# Tuning a nanobody against a bacterial helix-turn-helix domain

The target, a helix-turn-helix domain from Pseudomonadota: MIAGREVISSIEALMQARTLYRDANLTLGRLARRAGIPARQISGAINRTTGKNVSQYVNEFRIAEACQLLQSTDKPVAAIMFEAGFQTKSNFNREFRRVTGLSPVEWRQQKSGAA

The starting nanobody: QVQLVESGGGLVQAGGSLRLSCAVSGRTSSINNVGWFRQAPGKEREFVATIRWSDGSTLYADSVKGRFTISRDTAKNMVFLQMNSLKIEDTALYYCAVSEGNITVLLHRSFFYQYWGQGTQVTVSS

This is the structural model for those sequences.
């Protein structure tokens, strides 16, 4: 296993343990400082492993949390959007569809998270 | 809709090997990941391994790294879990599961798998 996979493991752990993705202003520079890993290595590892840029990668964690909240709570979609770290409805809806293939309303109504 | 059938479970002595198979049928065009989860009696279901359908990239639980290998055959819509150096604590009902969509993070969480098989029992004896 080379540095790229170890980089991804470190970033994923940091995202989950610290919920950094909830910060709407998170940047690659801030992520690099928190991880102790040069920004170039982070962006390269993410692109190689996922085919995505850093912003898309971070948004996947945000959308994943939104998906859980949509299934486990009755909170309004707008409240969930802000809790997950999005600032605008248009960005949230675009990323939600990119990640899940569904709208937030469709996701809440589907059998996702039924068990 | 996707259907999953696991096979290959059984009784094996500690240190031995088994190979599990998962046949995926139905609408397979939207498969994102196929994973293996397991549940021992009285315990919560836990992640074992997952493989991304498009490029074959893998993720393993720490408890199985180096001992288990997940692989896929996209032409036959099959996923395999080669389990080597089996331990008593590997005893569990093993489930195959399918994740749809485009998410690439957090695929160790069962929440992101929409379709599940019935499971195949693996029992490791001393």
């Amino acid at each position: 296993m080379i540095a790229g996979r170890e980089v991804i493991s470190s970033i994923e752990a940091l995202m989950q343990a610290r919920t950094l993705y909830r910060d709407a202003n998170l940047t690659l520079g801030r992520l690099a400082r928190r991880a102790g890993i040069p920004a170039r290595q982070i962006s390269g590892a993410i692109n190689r492993t996922t085919g995505k840029n850093v912003s898309q990668y971070v948004n996947e964690f945000r959308i994943a949390e939104a998906c859980q909240l949509l299934q486990s709570t009755d909170k309004p979609v707008a409240a969930i959007m802000f809790e997950a770290g999005f600032q605008t409805k248009s960005n949230f809806n675009r990323e939600f569809r990119r990640v899940t293939g569904l709208s937030p309303v469709e996701w809440r109504q589907q059998k996702s998270g039924a068990a | 809709q996707v259907q999953l059938v696991e096979s290959g479970g059984g009784l094996v002595q500690a240190g031995g090997s088994l190979r599990l198979s998962c046949a995926v049928s139905g609408r397979t065009s939207s498969i994102n990941n196929v994973g293996w989860f397991r549940q021992a009696p009285g315990k919560e279901r836990e992640f074992v391994a997952t493989i991304r359908w498009s490029d074959g990239s893998t993720l393993y639980a720490d408890s199985v790294k180096g001992r288990f290998t997940i692989s896929r055959d996209t032409a036959k819509n099959m996923v395999f879990l080669q389990m080597n150096s089996l331990k008593i604590e590997d005893t569990a009902l093993y489930y195959c599961a399918v994740s749809e969509g485009n998410i690439t993070v957090l695929l160790h969480r069962s929440f992101f798998y929409q379709y599940w098989g019935q499971g195949t029992q693996v029992t490791v004896s001393s």

The site is mostly helical. It centers on the target's stretch from Tyr57 to Gln68, with Glu12 and Gln16 nearby, Val99 and Trp107 further along the chain, and Lys52 in a loop. The nanobody starts out engaging it through CDR3, the third binding loop. Numbering runs sequentially along each chain, without an antibody scheme.

Every structure and binding effect here comes from prediction rather than measurement. Each mutant is built on and compared with the parent, the best design up to that point.

## CDR3 along the central helix

The first mutant swaps isoleucine 103 to phenylalanine, threonine 104 to isoleucine and phenylalanine 111 to tyrosine. Together they are predicted to reduce affinity sharply, and no reliable complex emerges. Isoleucine cannot make the side-chain hydrogen bond that Thr104 offers the target's Glu60, but the other swaps also alter contacting residues, so the blame cannot be assigned.

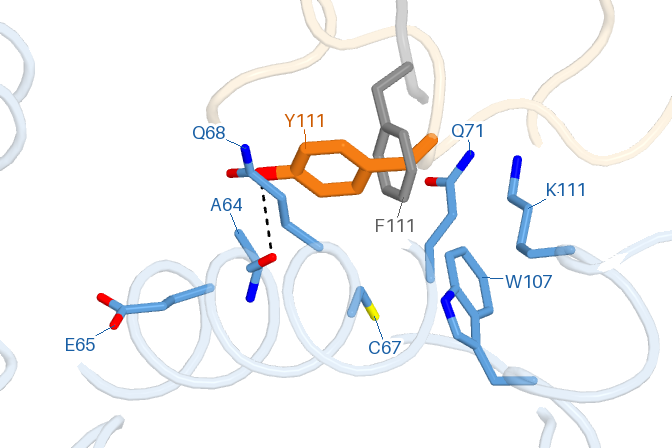
Phenylalanine 111 to tyrosine near the target's Cys67, Gln68 and Trp107, with the old side chain gray, the new one orange and target residues blue. Dashes in these pictures mark polar contacts in a single prediction; the text goes by what most predictions agree on, which may be fewer bonds.

With valine 105 to serine, the nanobody is predicted to grip worse. Val105 nestles against the target's Tyr57, Glu60 and Phe61, whereas the mutant cannot be placed with confidence. A small polar side chain probably covers those aromatic rings poorly.

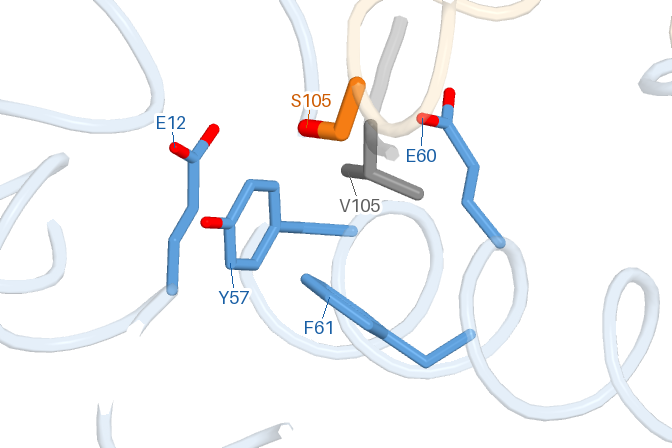
Valine 105 to serine beside the target's Tyr57, Glu60 and Phe61.

For arginine 109 to glycine, computed affinity falls below the parent's. Glycine gives up a hydrogen bond to the target's Gln68, which may matter in this binding arrangement, and the docking becomes uncertain.

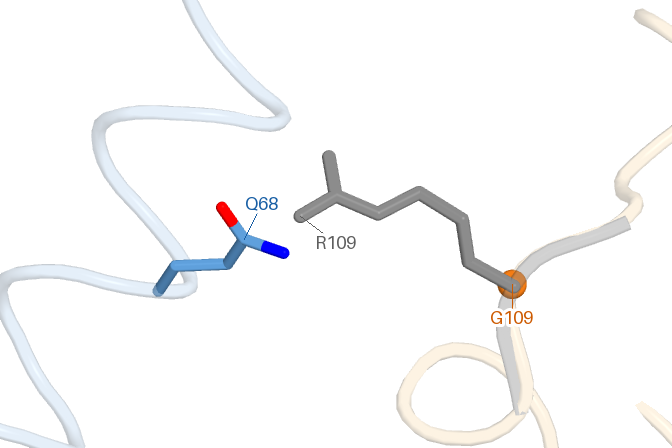
Arginine 109 to glycine near the target's Gln68, with the mutant laid onto the parent's pose.

Swapping leucine 107 to methionine and histidine 108 to serine puts predicted binding about level with the parent. The nanobody's position 107 makes no lasting contact either way. The hydrogen bond from 108 to the target's Gln16 disappears, as do a few neighboring contacts, at little apparent cost. The starting design stays the parent.

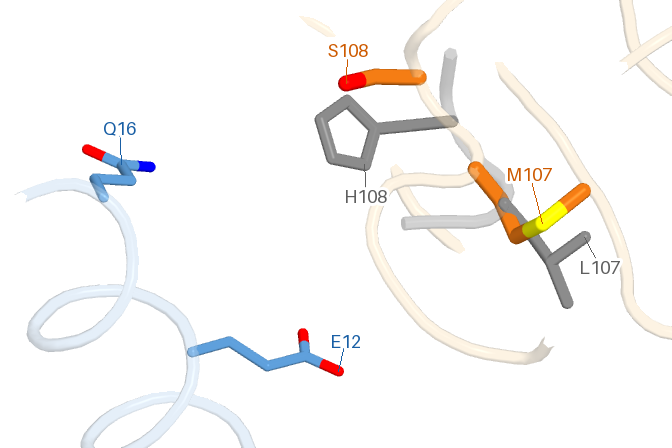
Leucine 107 to methionine and histidine 108 to serine near the target's Glu12 and Gln16.

For phenylalanine 111 to histidine, we'd expect weaker binding. The original ring lies against the target's Cys67, Gln68, Gln71 and Trp107. The mutant yields no dependable pose, perhaps because a smaller, more polar ring fits that patch less well.

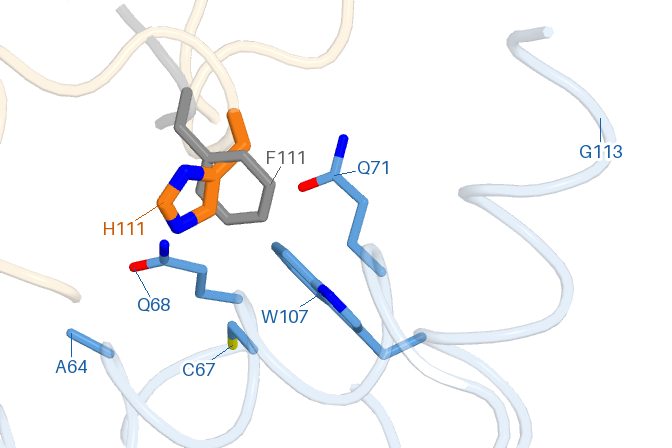
Phenylalanine 111 to histidine beside the target's Cys67, Gln68 and Trp107.

Leucine 106 to histidine is predicted to be an affinity-reducing swap. Leu106 rests against the target's Gln16 and Phe61 while its backbone bonds to Glu12. Histidine leaves the complex ill-defined, suggesting that a flat polar ring is a poor substitute here.

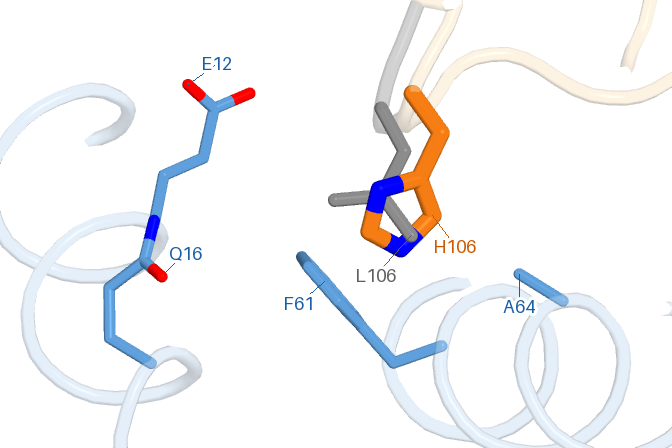
Leucine 106 to histidine among the target's Glu12, Gln16 and Phe61.

## The flanks of CDR3

With asparagine 102 to proline, histidine 108 to serine and arginine 109 to glycine, the modelled nanobody grips better and becomes the new parent. The pose shifts. Asn102 bonded to the target's Lys52, Arg98 and Val99, whereas Pro102 leans on its Thr100 and Trp107. Ser108 keeps a hydrogen bond to Gln16, and Gly109 lets go of Gln68.

Outside CDR3, the nanobody's Arg52 gains a salt bridge to the target's Glu12, and its Asp55 and Thr58 join the interface. Proline may help shape the loop, but no mutant isolates it. Notice that the glycine swap, unfavorable alone, is acceptable in this company.

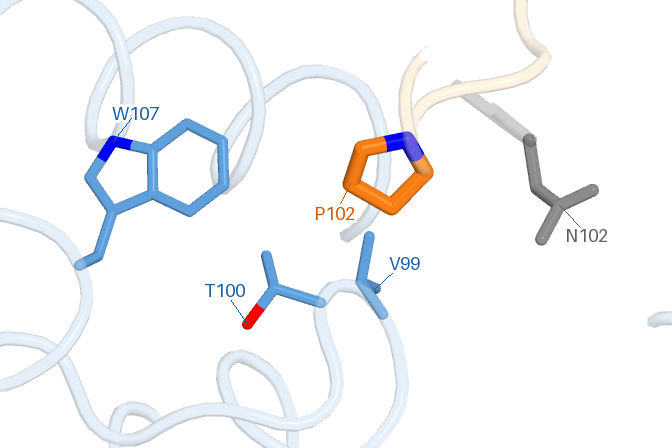
Asparagine 102 to proline near the target's Val99, Thr100 and Trp107, with the old nanobody laid onto the new pose.

For phenylalanine 112 to valine, predicted affinity drops steeply. Phe112 touches the target's Ala64, but valine makes no stable contact, and the nanobody's Phe111 also loses the target's Cys67. Alanine offers only a methyl group, so reaching it probably takes a large side chain.

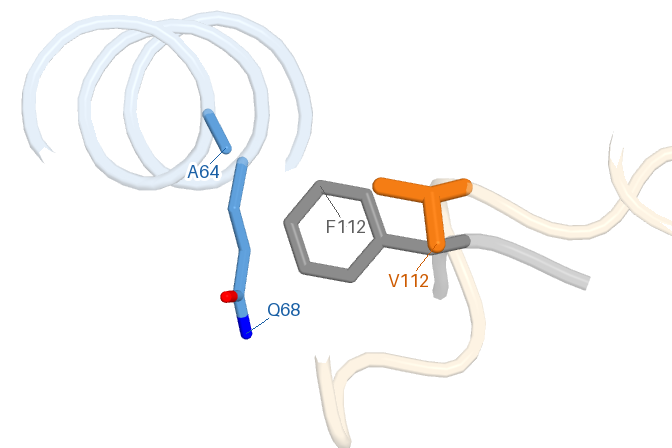
Phenylalanine 112 to valine near the target's Ala64 and Gln68.

The prediction places isoleucine 103 to valine far below the parent. Valine keeps the contact with the target's Ala64 and adds Val99, but the pose moves. Despite new contacts elsewhere, the nanobody's Asp55 and Thr58 lose their partners, and Leu106 loses its backbone bond to the target's Glu12. One extra carbon may help seat the whole loop.

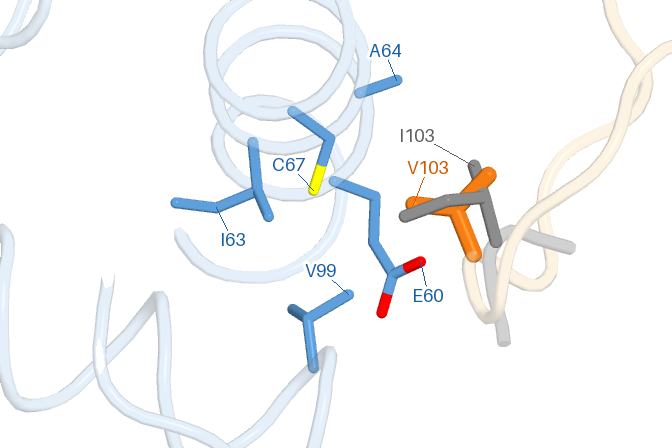
Isoleucine 103 to valine near the target's Ile63, Ala64 and Val99.

## CDR1

For asparagine 33 to alanine, we'd expect stronger binding, and the swap is carried forward. Neither residue has a lasting contact with the target. The nanobody's Val105 regains a backbone bond to the target's Glu60, while Pro102 slips off Trp107. The effect is presumably indirect, and the contacts do not explain it.

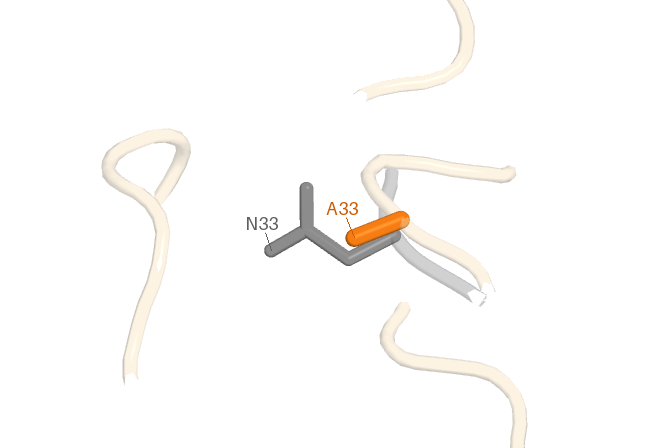
Asparagine 33 to alanine, with no target residue close enough to be drawn.

## Around the target's Gln16, Arg18 and Trp107

Serine 108 to histidine is computed to reduce affinity. Histidine still meets the target's Gln16, but through packing and a backbone bond instead of serine's side-chain bond. Meanwhile, the nanobody's Val105 loses its bond to Glu60 and its Leu107 leaves Ala64. In the shifted pose, the larger ring may displace its neighbors.

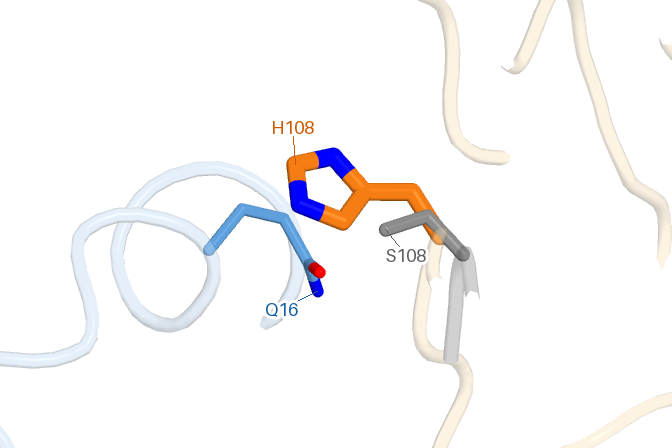
Serine 108 to histidine beside the target's Gln16.

With phenylalanine 111 to aspartate, the predicted grip improves, giving a new parent. The ring lay against the target's Cys67, Gln68 and Gln71. Aspartate keeps Gln68 and forms a salt bridge with Arg18, and the nanobody's Pro102 returns to Trp107, although some other contacts go. The charge pairing plausibly outweighs the lost packing. Histidine, tried here in the earlier pose, offered no negative charge.

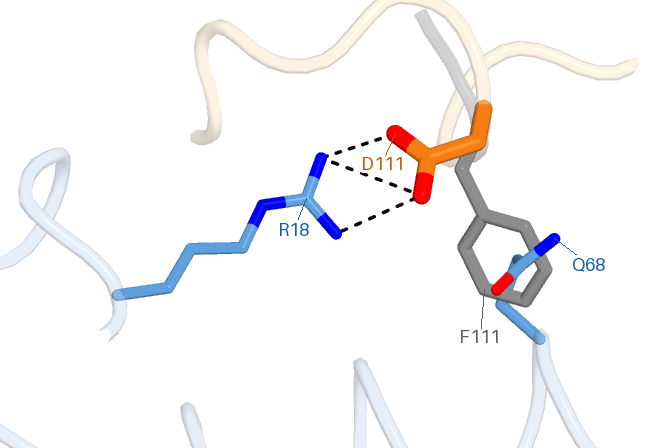
Phenylalanine 111 to aspartate near the target's Arg18 and Gln68, with the old nanobody laid onto the new pose.

For proline 102 to arginine plus serine 108 to proline, computed affinity is greatly decreased, with no trustworthy pose. Arginine puts a long, charged chain where proline met the target's Thr100 and Trp107. Proline at 108 has neither a hydroxyl nor a backbone NH to offer Gln16. Either could be responsible.

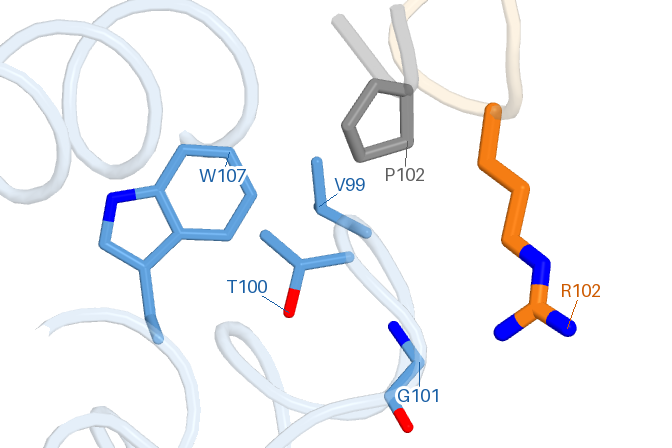
Proline 102 to arginine near the target's Val99, Thr100 and Trp107.

A mutant combining leucine 59 to asparagine, proline 102 to tyrosine and phenylalanine 112 to valine lands far below the parent in predicted binding. Its position on the target is unresolved. In the parent, CDR2's Leu59 touches the target's Ala13 and Gln16, and Phe112 now spans Arg18, Ala64, Glu65 and Gln68. Valine 112 was already costly alone, so we learn little about the other two swaps.

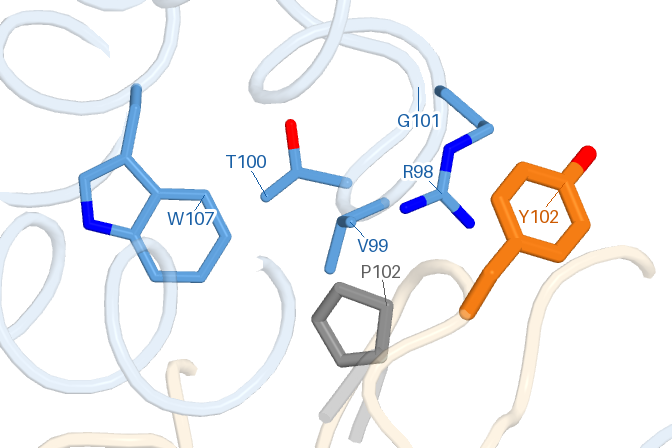
Proline 102 to tyrosine near the target's Val99, Thr100 and Trp107.

## The surface from Lys52 to Ala64

For glycine 101 to leucine with leucine 107 to methionine, we'd expect tighter binding, and both pass into the parent. Where glycine made no persistent contact, Leu101 reaches the target's Ala64 and Trp107. The nanobody's position 107 extends from Phe61 alone to Tyr21, Phe61 and Ala64. Broader nonpolar coverage is a likely reason, though the credit cannot be divided. Methionine made no lasting contact in the original pose, so its fit seems to depend on how the loop sits.

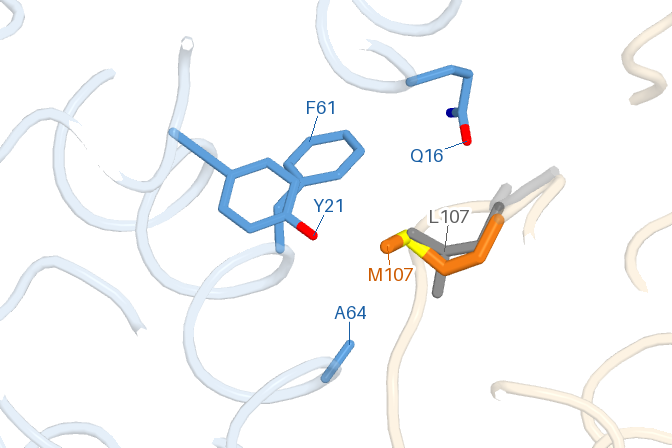
Leucine 107 to methionine among the target's Tyr21, Phe61 and Ala64.

Valine 105 to threonine is predicted to reduce affinity greatly. Threonine keeps the target's Glu60 and Phe61 but loses Tyr57, and the neighboring Thr104 loses its backbone bond to Glu60. Since threonine is nearly valine's shape, this result and the serine mutant both suggest that a hydroxyl is unwelcome here.

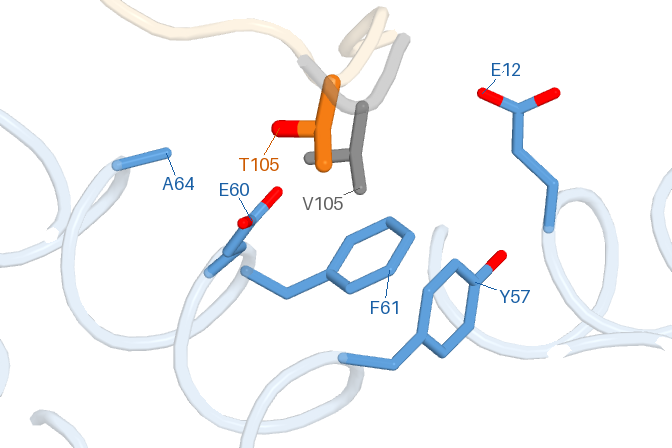
Valine 105 to threonine beside the target's Tyr57, Glu60 and Phe61.

With leucine 59 to asparagine, threonine 104 to glutamine and aspartate 111 to asparagine, the modelled grip is much worse. Asn59 trades the target's Ala13 and Gln16 for a glancing contact with Glu12. Gln104 keeps the backbone bond to Glu60 but loses threonine's side-chain bonds to Lys52 and Glu60. Asn111 stays against Gln68 without the Arg18 salt bridge. Any of these losses could contribute.

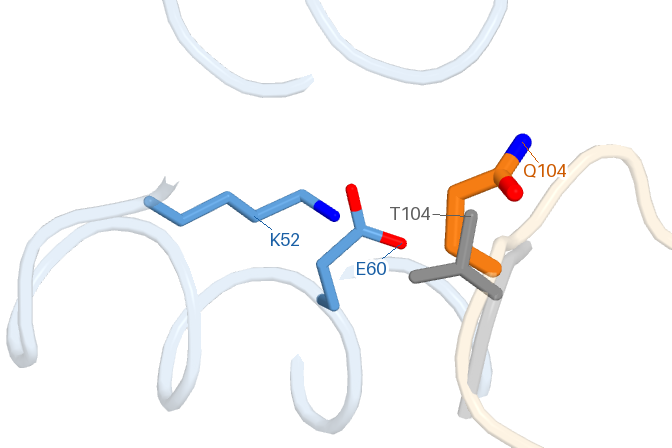
Threonine 104 to glutamine near the target's Lys52 and Glu60.

## What the target wants

The best design is the mutant that introduced Leu101 and Met107, which also carries Ala33, Pro102, Ser108, Gly109 and Asp111. It is predicted to bind far better than the starting nanobody, with a confidently modelled interface.

Its sequence: QVQLVESGGGLVQAGGSLRLSCAVSGRTSSINAVGWFRQAPGKEREFVATIRWSDGSTLYADSVKGRFTISRDTAKNMVFLQMNSLKIEDTALYYCAVSELPITVLMSGSDFYQYWGQGTQVTVSS

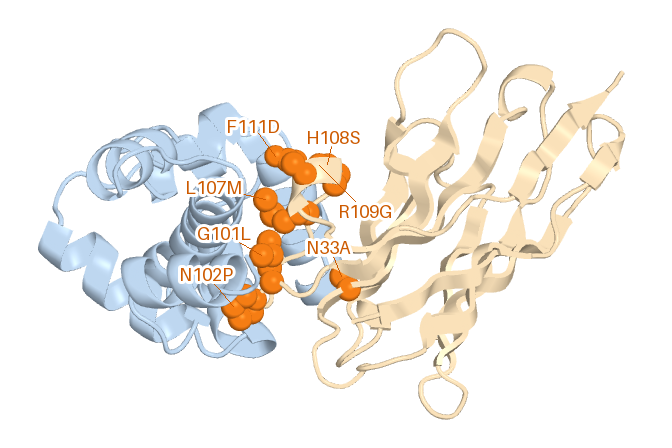
The whole final complex, with the target pale blue, the nanobody pale orange and side chains that differ from the start as orange spheres.

The predictions favor a CDR3 that spreads nonpolar side chains over the target's central helix. Val105 covers Tyr57 and Phe61, while Leu101, Ile103, Met107 and Phe112 gather around Ala64. Pro102 meets the target's Thr100 and Trp107, and CDR2's Leu59 rests on Ala13 and Gln16.

Around that core, they favor short polar residues with specific partners: Thr104 for the target's Lys52 and Glu60, Ser108 for Gln16, and a negative charge at 111 for Arg18. The backbone of the nanobody's Leu106 adds bonds to Glu12 and Gln16.

They disfavor a hydroxyl at the nanobody's 105, shrinking 103 or 112 to valine, and histidine at 108 in the shifted pose or at 106 and 111 in the original one. The preferences at 59, 101, 102, 104 and 107 are less certain, because those positions only ever change alongside others.